Gripping a helical surface rich in leucine, alanine and methionine, with charged residues scattered alongside, is a problem of fitting nonpolar shapes together without stranding polar groups away from water. Here that surface belongs to large ribosomal subunit protein uL10 of Yersinia pestis bv. Antiqua, and the binder is a two-helix minibinder of 63 residues.

Target sequence: MALNLQGKQAIVAEVKEVAKGALSAVVADSRGVTVDKMTELRRAGREAGVHMQVVRNTLLRRIVEGTPFECLKDTFVGPTLIAFSAEHPGAAARLFKAFAKDNAKFEVKAAAFEGELIPAAQIDRLATLPTYEEAIARLMGTMKEAAAGKLVRTLAALRDQKEAA

Starting binder: SLIEEVELEKDRILRSMRSQLEEIKRMSEGSGGERERIIRELEREIDRIERMMNRVLERLRSL

A model of the two together, with the target as the first chain:
């Protein structure tokens, strides 16, 4: 069923509100991905705080206008799946990268973060960004490893033994 | 030398911890006092670890 003008304006308004609250966006081509796999992707997206939607390119261009995601305009070629990360700037990039690895027909096209266009080849710049909780855990792990710095303490103990002998 | 290798490893580890802390600080801008307190605690722990490493190195150098 084709959308009337009011329906198109409602979609633009809805998605633009999501875009205003988003930290990043990722665009992909999902042609040839099965309905079952797309359902899995959408469920994983809901769990990760990622809003994703297939949107007509003419509407997408209006949606990103005046936002930090405007740099994506030239990537809107062919069917476009757009995903917005609300709380974790790497959430959509991680999700789409992982999904593309398991689904050869799913192709990440580009991402936008802080007004910068990120080509698909550089998606890891965004996908590897930690959450706040992950960053805390990583640092605590590094501190634990450093406190257990047994190499330094072992060498000091060996020197002390040689001096005593 | 072995002491130089240990010094390089210490510097590498401290740089890694401080870089990770700076990342956390950037994530916490404008988030309020709870995160600010957590950051201060993490910074104090890094400083404590640095002091521990320096004491071990001091003992090694005294040979």
């Amino acid at each position: 069923m084709a959308l009337n003008l009011q329906g198109k304006q409602a979609i633009v308004a809805e998605v633009k509100e999501v875009a205003k609250g988003a930290l990043s966006a990722v665009v992909a081509d999902s042609r040839g991905v099965t309905v079952d796999k797309m359902t899995e992707l959408r469920r994983a997206g809901r769990e990760a705080g990622v809003h994703m939607q297939v949107v007509r390119n003419t509407l997408l261009r209006r949606i990103v206008e005046g936002t930090p995601f405007e740099c994506l305009k030239d990537t809107f070629v062919g069917p476009t799946l757009i995903a917005f990360s609300a709380e974790h700037p790497g959430a959509a990039a991680r999700l789409f990268k992982a999904f593309a690895k398991d689904n050869a027909k799913f192709e990440v096209k580009a991402a936008a973060f802080e007004g910068e266009l990120i080509p698909a080849a550089q998606i890891d710049r965004l996908a590897t960004l930690p959450t706040y909780e992950e960053a805390i855990a990583r640092l605590m792990g590094t501190m634990k490893e450093a406190a257990a710095g047994k190499l330094v303490r072992t060498l000091a103990a060996l020197r002390d033994q040689k001096e005593a002998a | 030398s072995l002491i130089e290798e240990v010094e390089l490893e210490k510097d590498r580890i401290l740089r890694s911890m401080r870089s990770q802390l700076e990342e956390i600080k950037r994530m916490s801008e404008g988030s309020g006092g709870e995160r600010e307190r957590i950051i201060r605690e993490l910074e104090r722990e890094i400083d404590r670890i640095e002091r521990m490493m320096n004491r071990v190195l001091e003992r090694l150098r005294s040979l």

All structures and binding effects here are computed predictions, not measurements. Each design is built on and compared with the template, the best binder so far.

## Design 1

Q: Is the predicted effect of p.Gln20Ile/p.Ile24Trp on affinity enhancing, neutral or detrimental?

A: Strongly detrimental, and no reliable pose emerges. In the template, binder Gln20 hydrogen-bonds to target Thr142 and the Leu139 backbone, while binder Ile24, also on helix 1, nestles among target Tyr132, Ala135, Ile136 and Leu139. An isoleucine side chain cannot make those hydrogen bonds, and tryptophan may be too bulky, so either could be responsible.

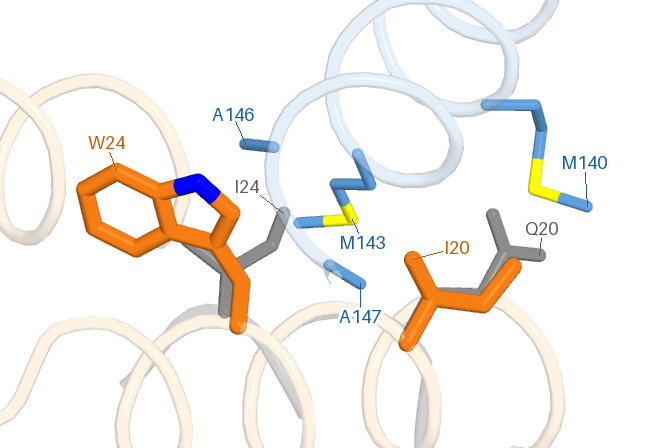
Binder p.Gln20Ile/p.Ile24Trp near target Met140, Met143, Ala146 and Ala147, with the template overlaid on the new pose (old side chains gray, new orange, target blue). Only one of the repeated predictions is pictured each time, with dashes for its possible hydrogen bonds; the discussion ignores those that don't recur across predictions.

## Design 2

Q: What does p.Ile38Tyr/p.Met53Ser do to modeled affinity?

A: It reduces it slightly. On binder helix 2, Tyr38 rests against target Ile136, which Ile38 only grazes, but Ser53 gives up methionine's contact with target Ala146. Losing that nonpolar side chain may outweigh the gains.

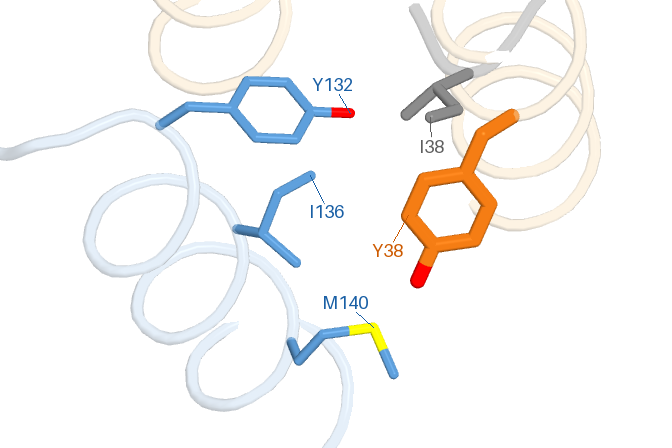
Binder p.Ile38Tyr beside target Tyr132, Ile136 and Met140.

## Design 3

Q: What is the binding verdict on p.Met17Phe/p.Leu63Asp?

A: Unfavorable: weaker predicted binding, with no dependable pose. The template's Met17, on helix 1, fits among target Leu139, Thr142, Met143 and Ala146, and its terminal Leu63 leans on target Arg159. A rigid ring may not fit where flexible methionine does, though trading leucine for charged aspartate could also contribute.

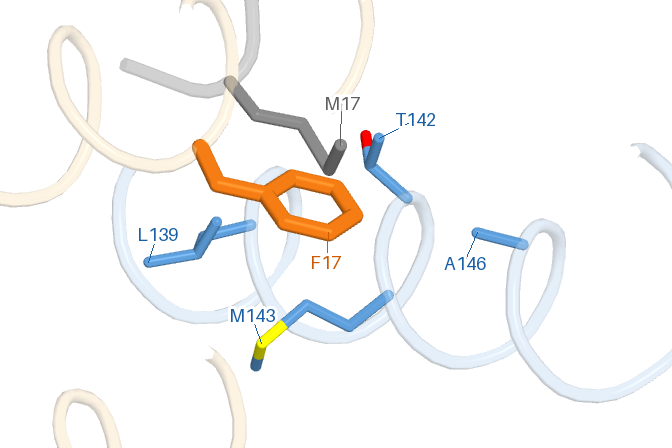
Binder p.Met17Phe among target Leu139, Thr142, Met143 and Ala146.

## Design 4

Q: If you tried p.Ser62Tyr, what outcome would you anticipate?

A: Essentially no change in predicted binding. Near the end of binder helix 2, neither serine nor tyrosine keeps a lasting contact with the target, so the ring apparently has nothing to grip. The template keeps Ser62.

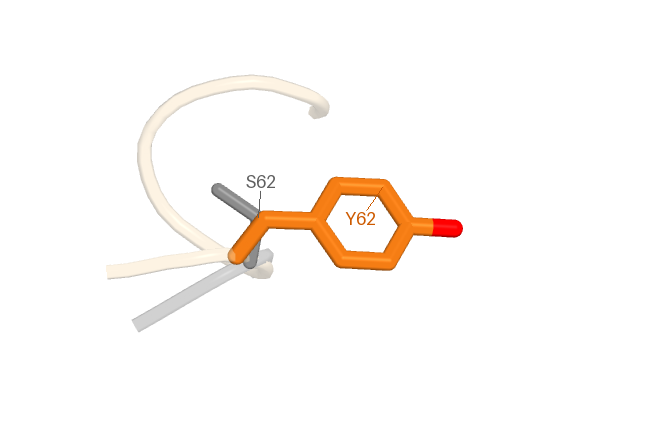
Binder p.Ser62Tyr, with the template overlaid on the new pose and no target residue near enough to draw.

## Design 5

Q: Can p.Ile24Ala/p.Glu58Tyr be regarded as beneficial for engaging the target?

A: No, it is predicted to be highly detrimental, leaving the binder's placement uncertain. Binder Glu58, on helix 2, has no regular partner to lose. The likelier cause is Ala24, probably too small to fill isoleucine's place between target Tyr132 and Leu139.

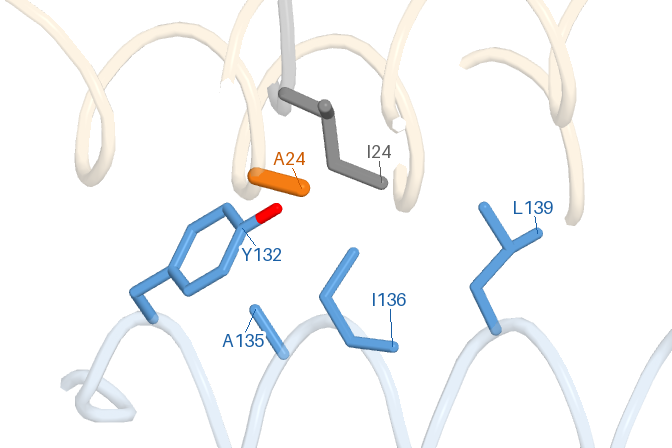
Binder p.Ile24Ala among target Tyr132, Ala135, Ile136 and Leu139.

## Design 6

Q: How would you classify p.Met27Ile/p.Arg35Ile: enhancing, neutral or detrimental?

A: Severely detrimental to predicted affinity, without a trustworthy pose. In the template, Met27 on helix 1 lies across target Pro130, Thr131, Tyr132 and Ala135, and binder Arg35 on helix 2 meets the same tyrosine. Both long side chains become shorter and branched, and their effects cannot be separated.

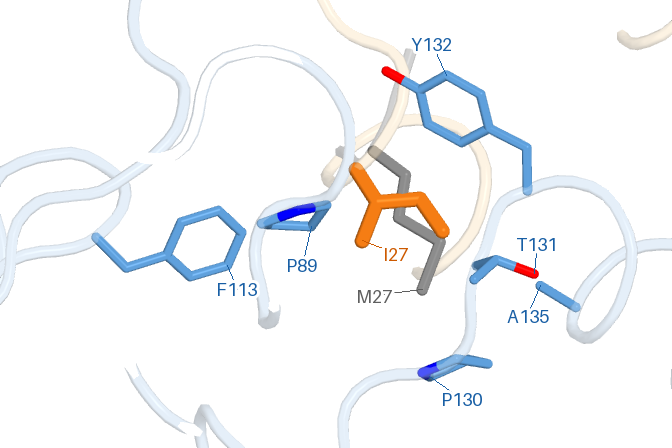
Binder p.Met27Ile near target Pro130, Thr131, Tyr132 and Ala135, with the template overlaid on the new pose.

## Design 7

Q: What does p.Leu21His/p.Glu23Phe do to computed affinity?

A: It raises it, and this design becomes the template. On binder helix 1, Glu23 touches only target Pro130, whereas Phe23 also reaches Pro89, Leu129 and Ala135, a nonpolar patch that plausibly suits an aromatic ring. Binder His21 largely gives up leucine's contact with target Leu139. The pose shifts, and binder Arg26 gains a salt bridge to target Glu114. Phe23 offers the readier explanation, but neither substitution is tested alone.

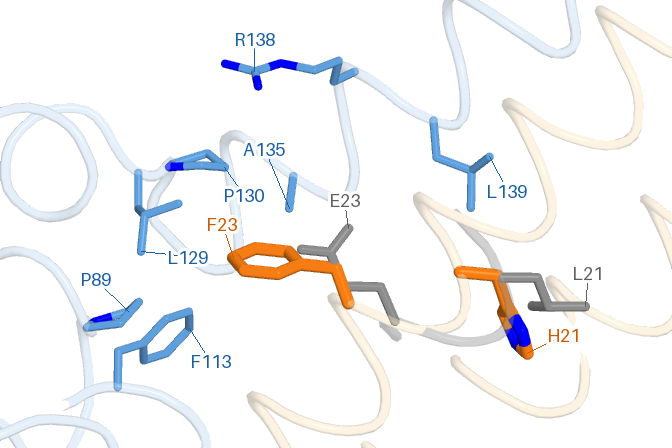
Binder p.Leu21His/p.Glu23Phe with target Pro89, Leu129, Pro130, Ala135 and Leu139.

## Design 8

Q: What is the verdict on p.Glu45Met?

A: Indifferent: no real change in predicted binding, so the template stays. Binder Glu45, on helix 2, already lies against target Met143. Methionine adds target Met140, but losses elsewhere, including contacts from binder Ile13 and Met53 to target Ala146, may cancel the gain.

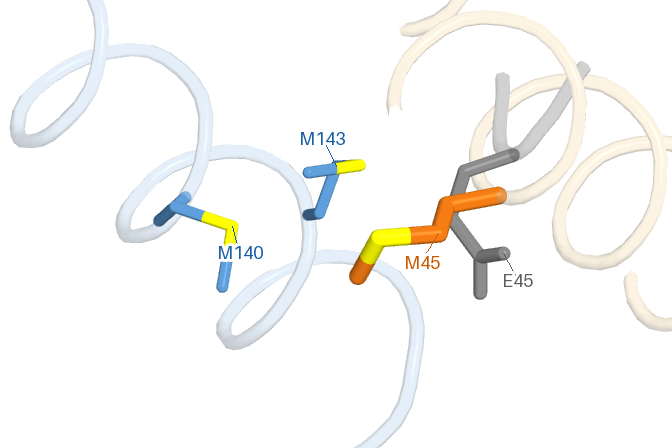
Binder p.Glu45Met beside target Met140 and Met143.

## Design 9

Q: What would you anticipate from p.Ile49Val?

A: Essentially unchanged modeled binding, and the template keeps Ile49. Both side chains reach target Met143 from binder helix 2, suggesting that this contact tolerates one carbon fewer.

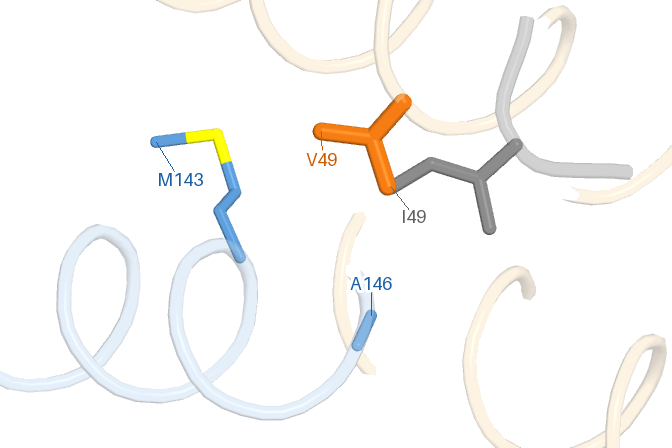
Binder p.Ile49Val beside target Met143 and Ala146.

## Design 10

Q: Is p.His21Met/p.Glu45Ile beneficial for engaging the target?

A: No, it is predicted to be detrimental. Binder Met21 restores packing against target Leu139, and binder Ile45 retains the contact with target Met143. Binder Ile46 does lose target Leu139, but the contacts do not clearly explain the decline.

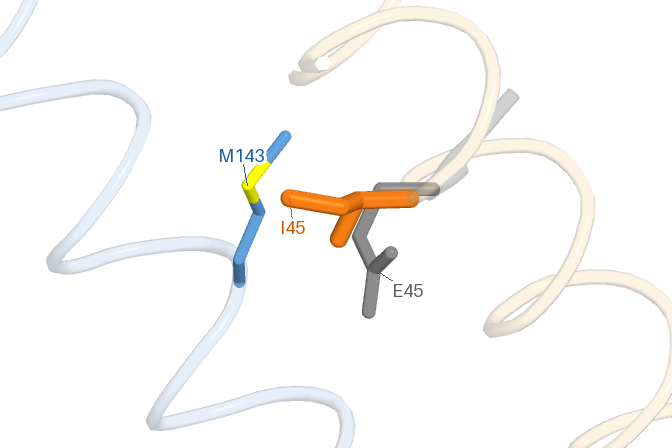
Binder p.Glu45Ile beside target Met143.

## Design 11

Q: Is p.Glu22Ala/p.Leu60Ile enhancing, neutral or detrimental?

A: Slightly enhancing for predicted affinity, and both substitutions enter the template. On binder helix 2, Leu60 meets target Leu158, while Ile60 also reaches Thr154 and Leu155. Its different branching may fit this helical surface better. Binder position 22, on helix 1, has no persistent contact either way, although helix-favoring alanine could help indirectly.

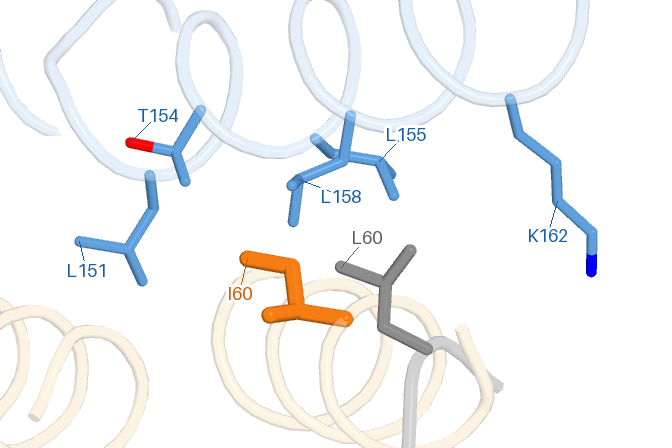
Binder p.Leu60Ile near target Thr154, Leu155 and Leu158.

## Design 12

Q: What does p.Met27Val do to predicted affinity?

A: It raises it, and Val27 joins the template. Binder Met27 presses against target Pro89, Thr131 and Tyr132, whereas valine merely brushes target Leu23 and Pro89. The gain belongs to this substitution alone, yet reduced contact does not explain it. A small side chain may suit the shifted pose. The similar isoleucine in Design 6 comes on an earlier template and alongside the loss of binder Arg35, so the cases are not directly comparable.

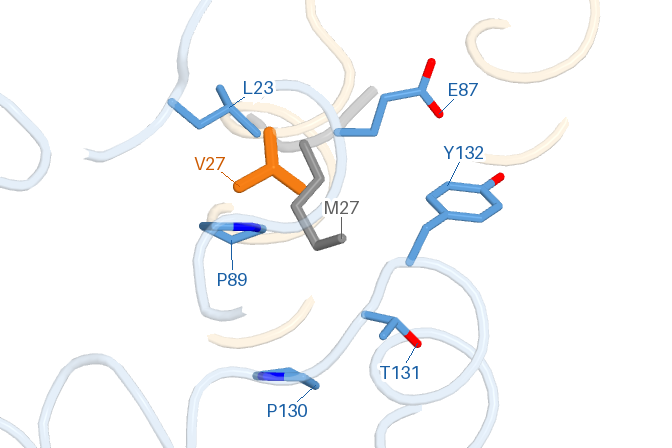
Binder p.Met27Val near target Leu23, Pro89, Thr131 and Tyr132.

## Design 13

Q: What is the binding verdict on p.Ser28Ala/p.Arg59Glu?

A: Indifferent: no real change is predicted, and neither substitution is kept. On binder helix 2, Glu59 turns a like-charge encounter with target Arg159 into a salt bridge, while on helix 1, Ala28 meets target Tyr132 more fully than serine does. The cost of drawing charges away from water may offset their attraction.

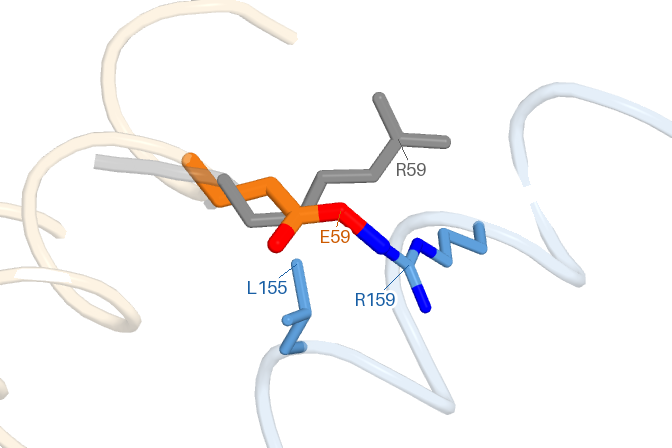
Binder p.Arg59Glu beside target Leu155 and Arg159.

## Design 14

Q: If you tried p.Ser16His/p.Met17Val, what would you expect?

A: A decline in computed binding. Binder position 16, on helix 1, only skims target Thr142 with either residue. Binder Val17 keeps target Leu139, Thr142 and Met143 but no longer reaches Ala146. Together with Design 3, this suggests that methionine's length and flexibility matter, though neither design isolates it.

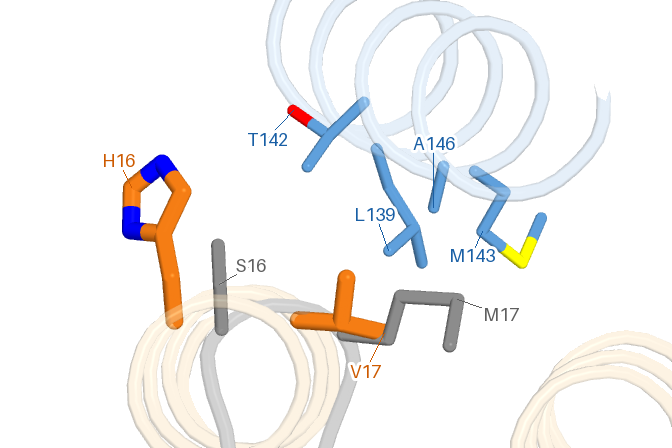
Binder p.Ser16His/p.Met17Val with target Leu139, Thr142, Met143 and Ala146.

## Design 15

Q: Can p.Phe23Glu/p.Ile60Leu be regarded as beneficial?

A: No, restoring these starting residues is predicted to be very detrimental. Binder Glu23 forms a salt bridge with target Arg138 but loses Leu129 and Ala135. Binder Leu60 trades target Leu155 for Arg159 and a backbone hydrogen bond to Lys162. The new polar contacts apparently cannot replace nonpolar packing, and Designs 7 and 11 hint that Phe23 is the larger loss.

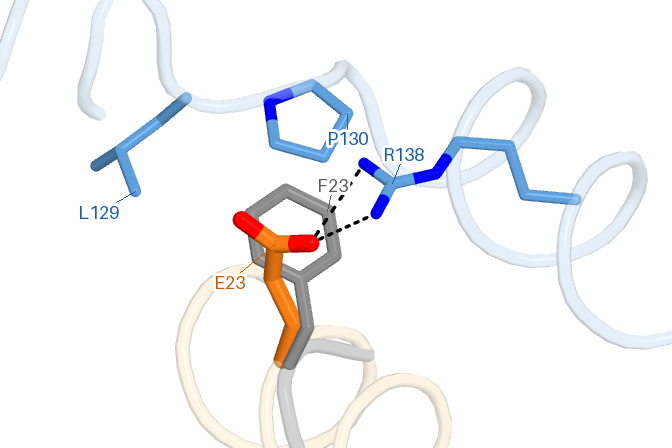
Binder p.Phe23Glu near target Leu129, Pro130 and Arg138, with the template overlaid on the new pose.

## What the predictions favor

The best binder is Design 12, carrying p.Leu21His/p.Glu22Ala/p.Glu23Phe/p.Met27Val/p.Leu60Ile. Its predicted binding is far better than that of the starting binder, with moderate confidence in the modeled interface.

Final binder: SLIEEVELEKDRILRSMRSQHAFIKRVSEGSGGERERIIRELEREIDRIERMMNRVLERIRSL

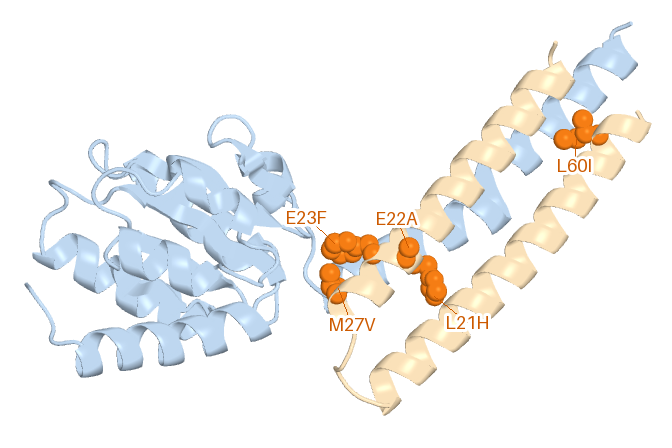
The final complex, with the target pale blue, the binder pale orange and the substituted side chains as orange spheres.

The predictions favor a helix 1 core of flexible Met17, hydrogen-bonding Gln20 and medium-sized, nonpolar Ile24, gathered around target Leu139. Nearby, they favor aromatic binder Phe23 against target Leu129, Pro130 and Ala135, accompanied by binder His21 and a small Val27. From helix 2, isoleucine or valine at 49 serves against target Met143, and branched binder Ile60 appears to suit target Leu155 and Leu158.

Although the evidence comes from paired substitutions, the predictions argue against a ring or a short side chain at binder position 17, a much larger or smaller one at 24, loss of the hydrogen bonds at 20, and glutamate at 23. They give little reason to chase extra salt bridges or contacts for their own sake, especially at the expense of well-fitted nonpolar packing.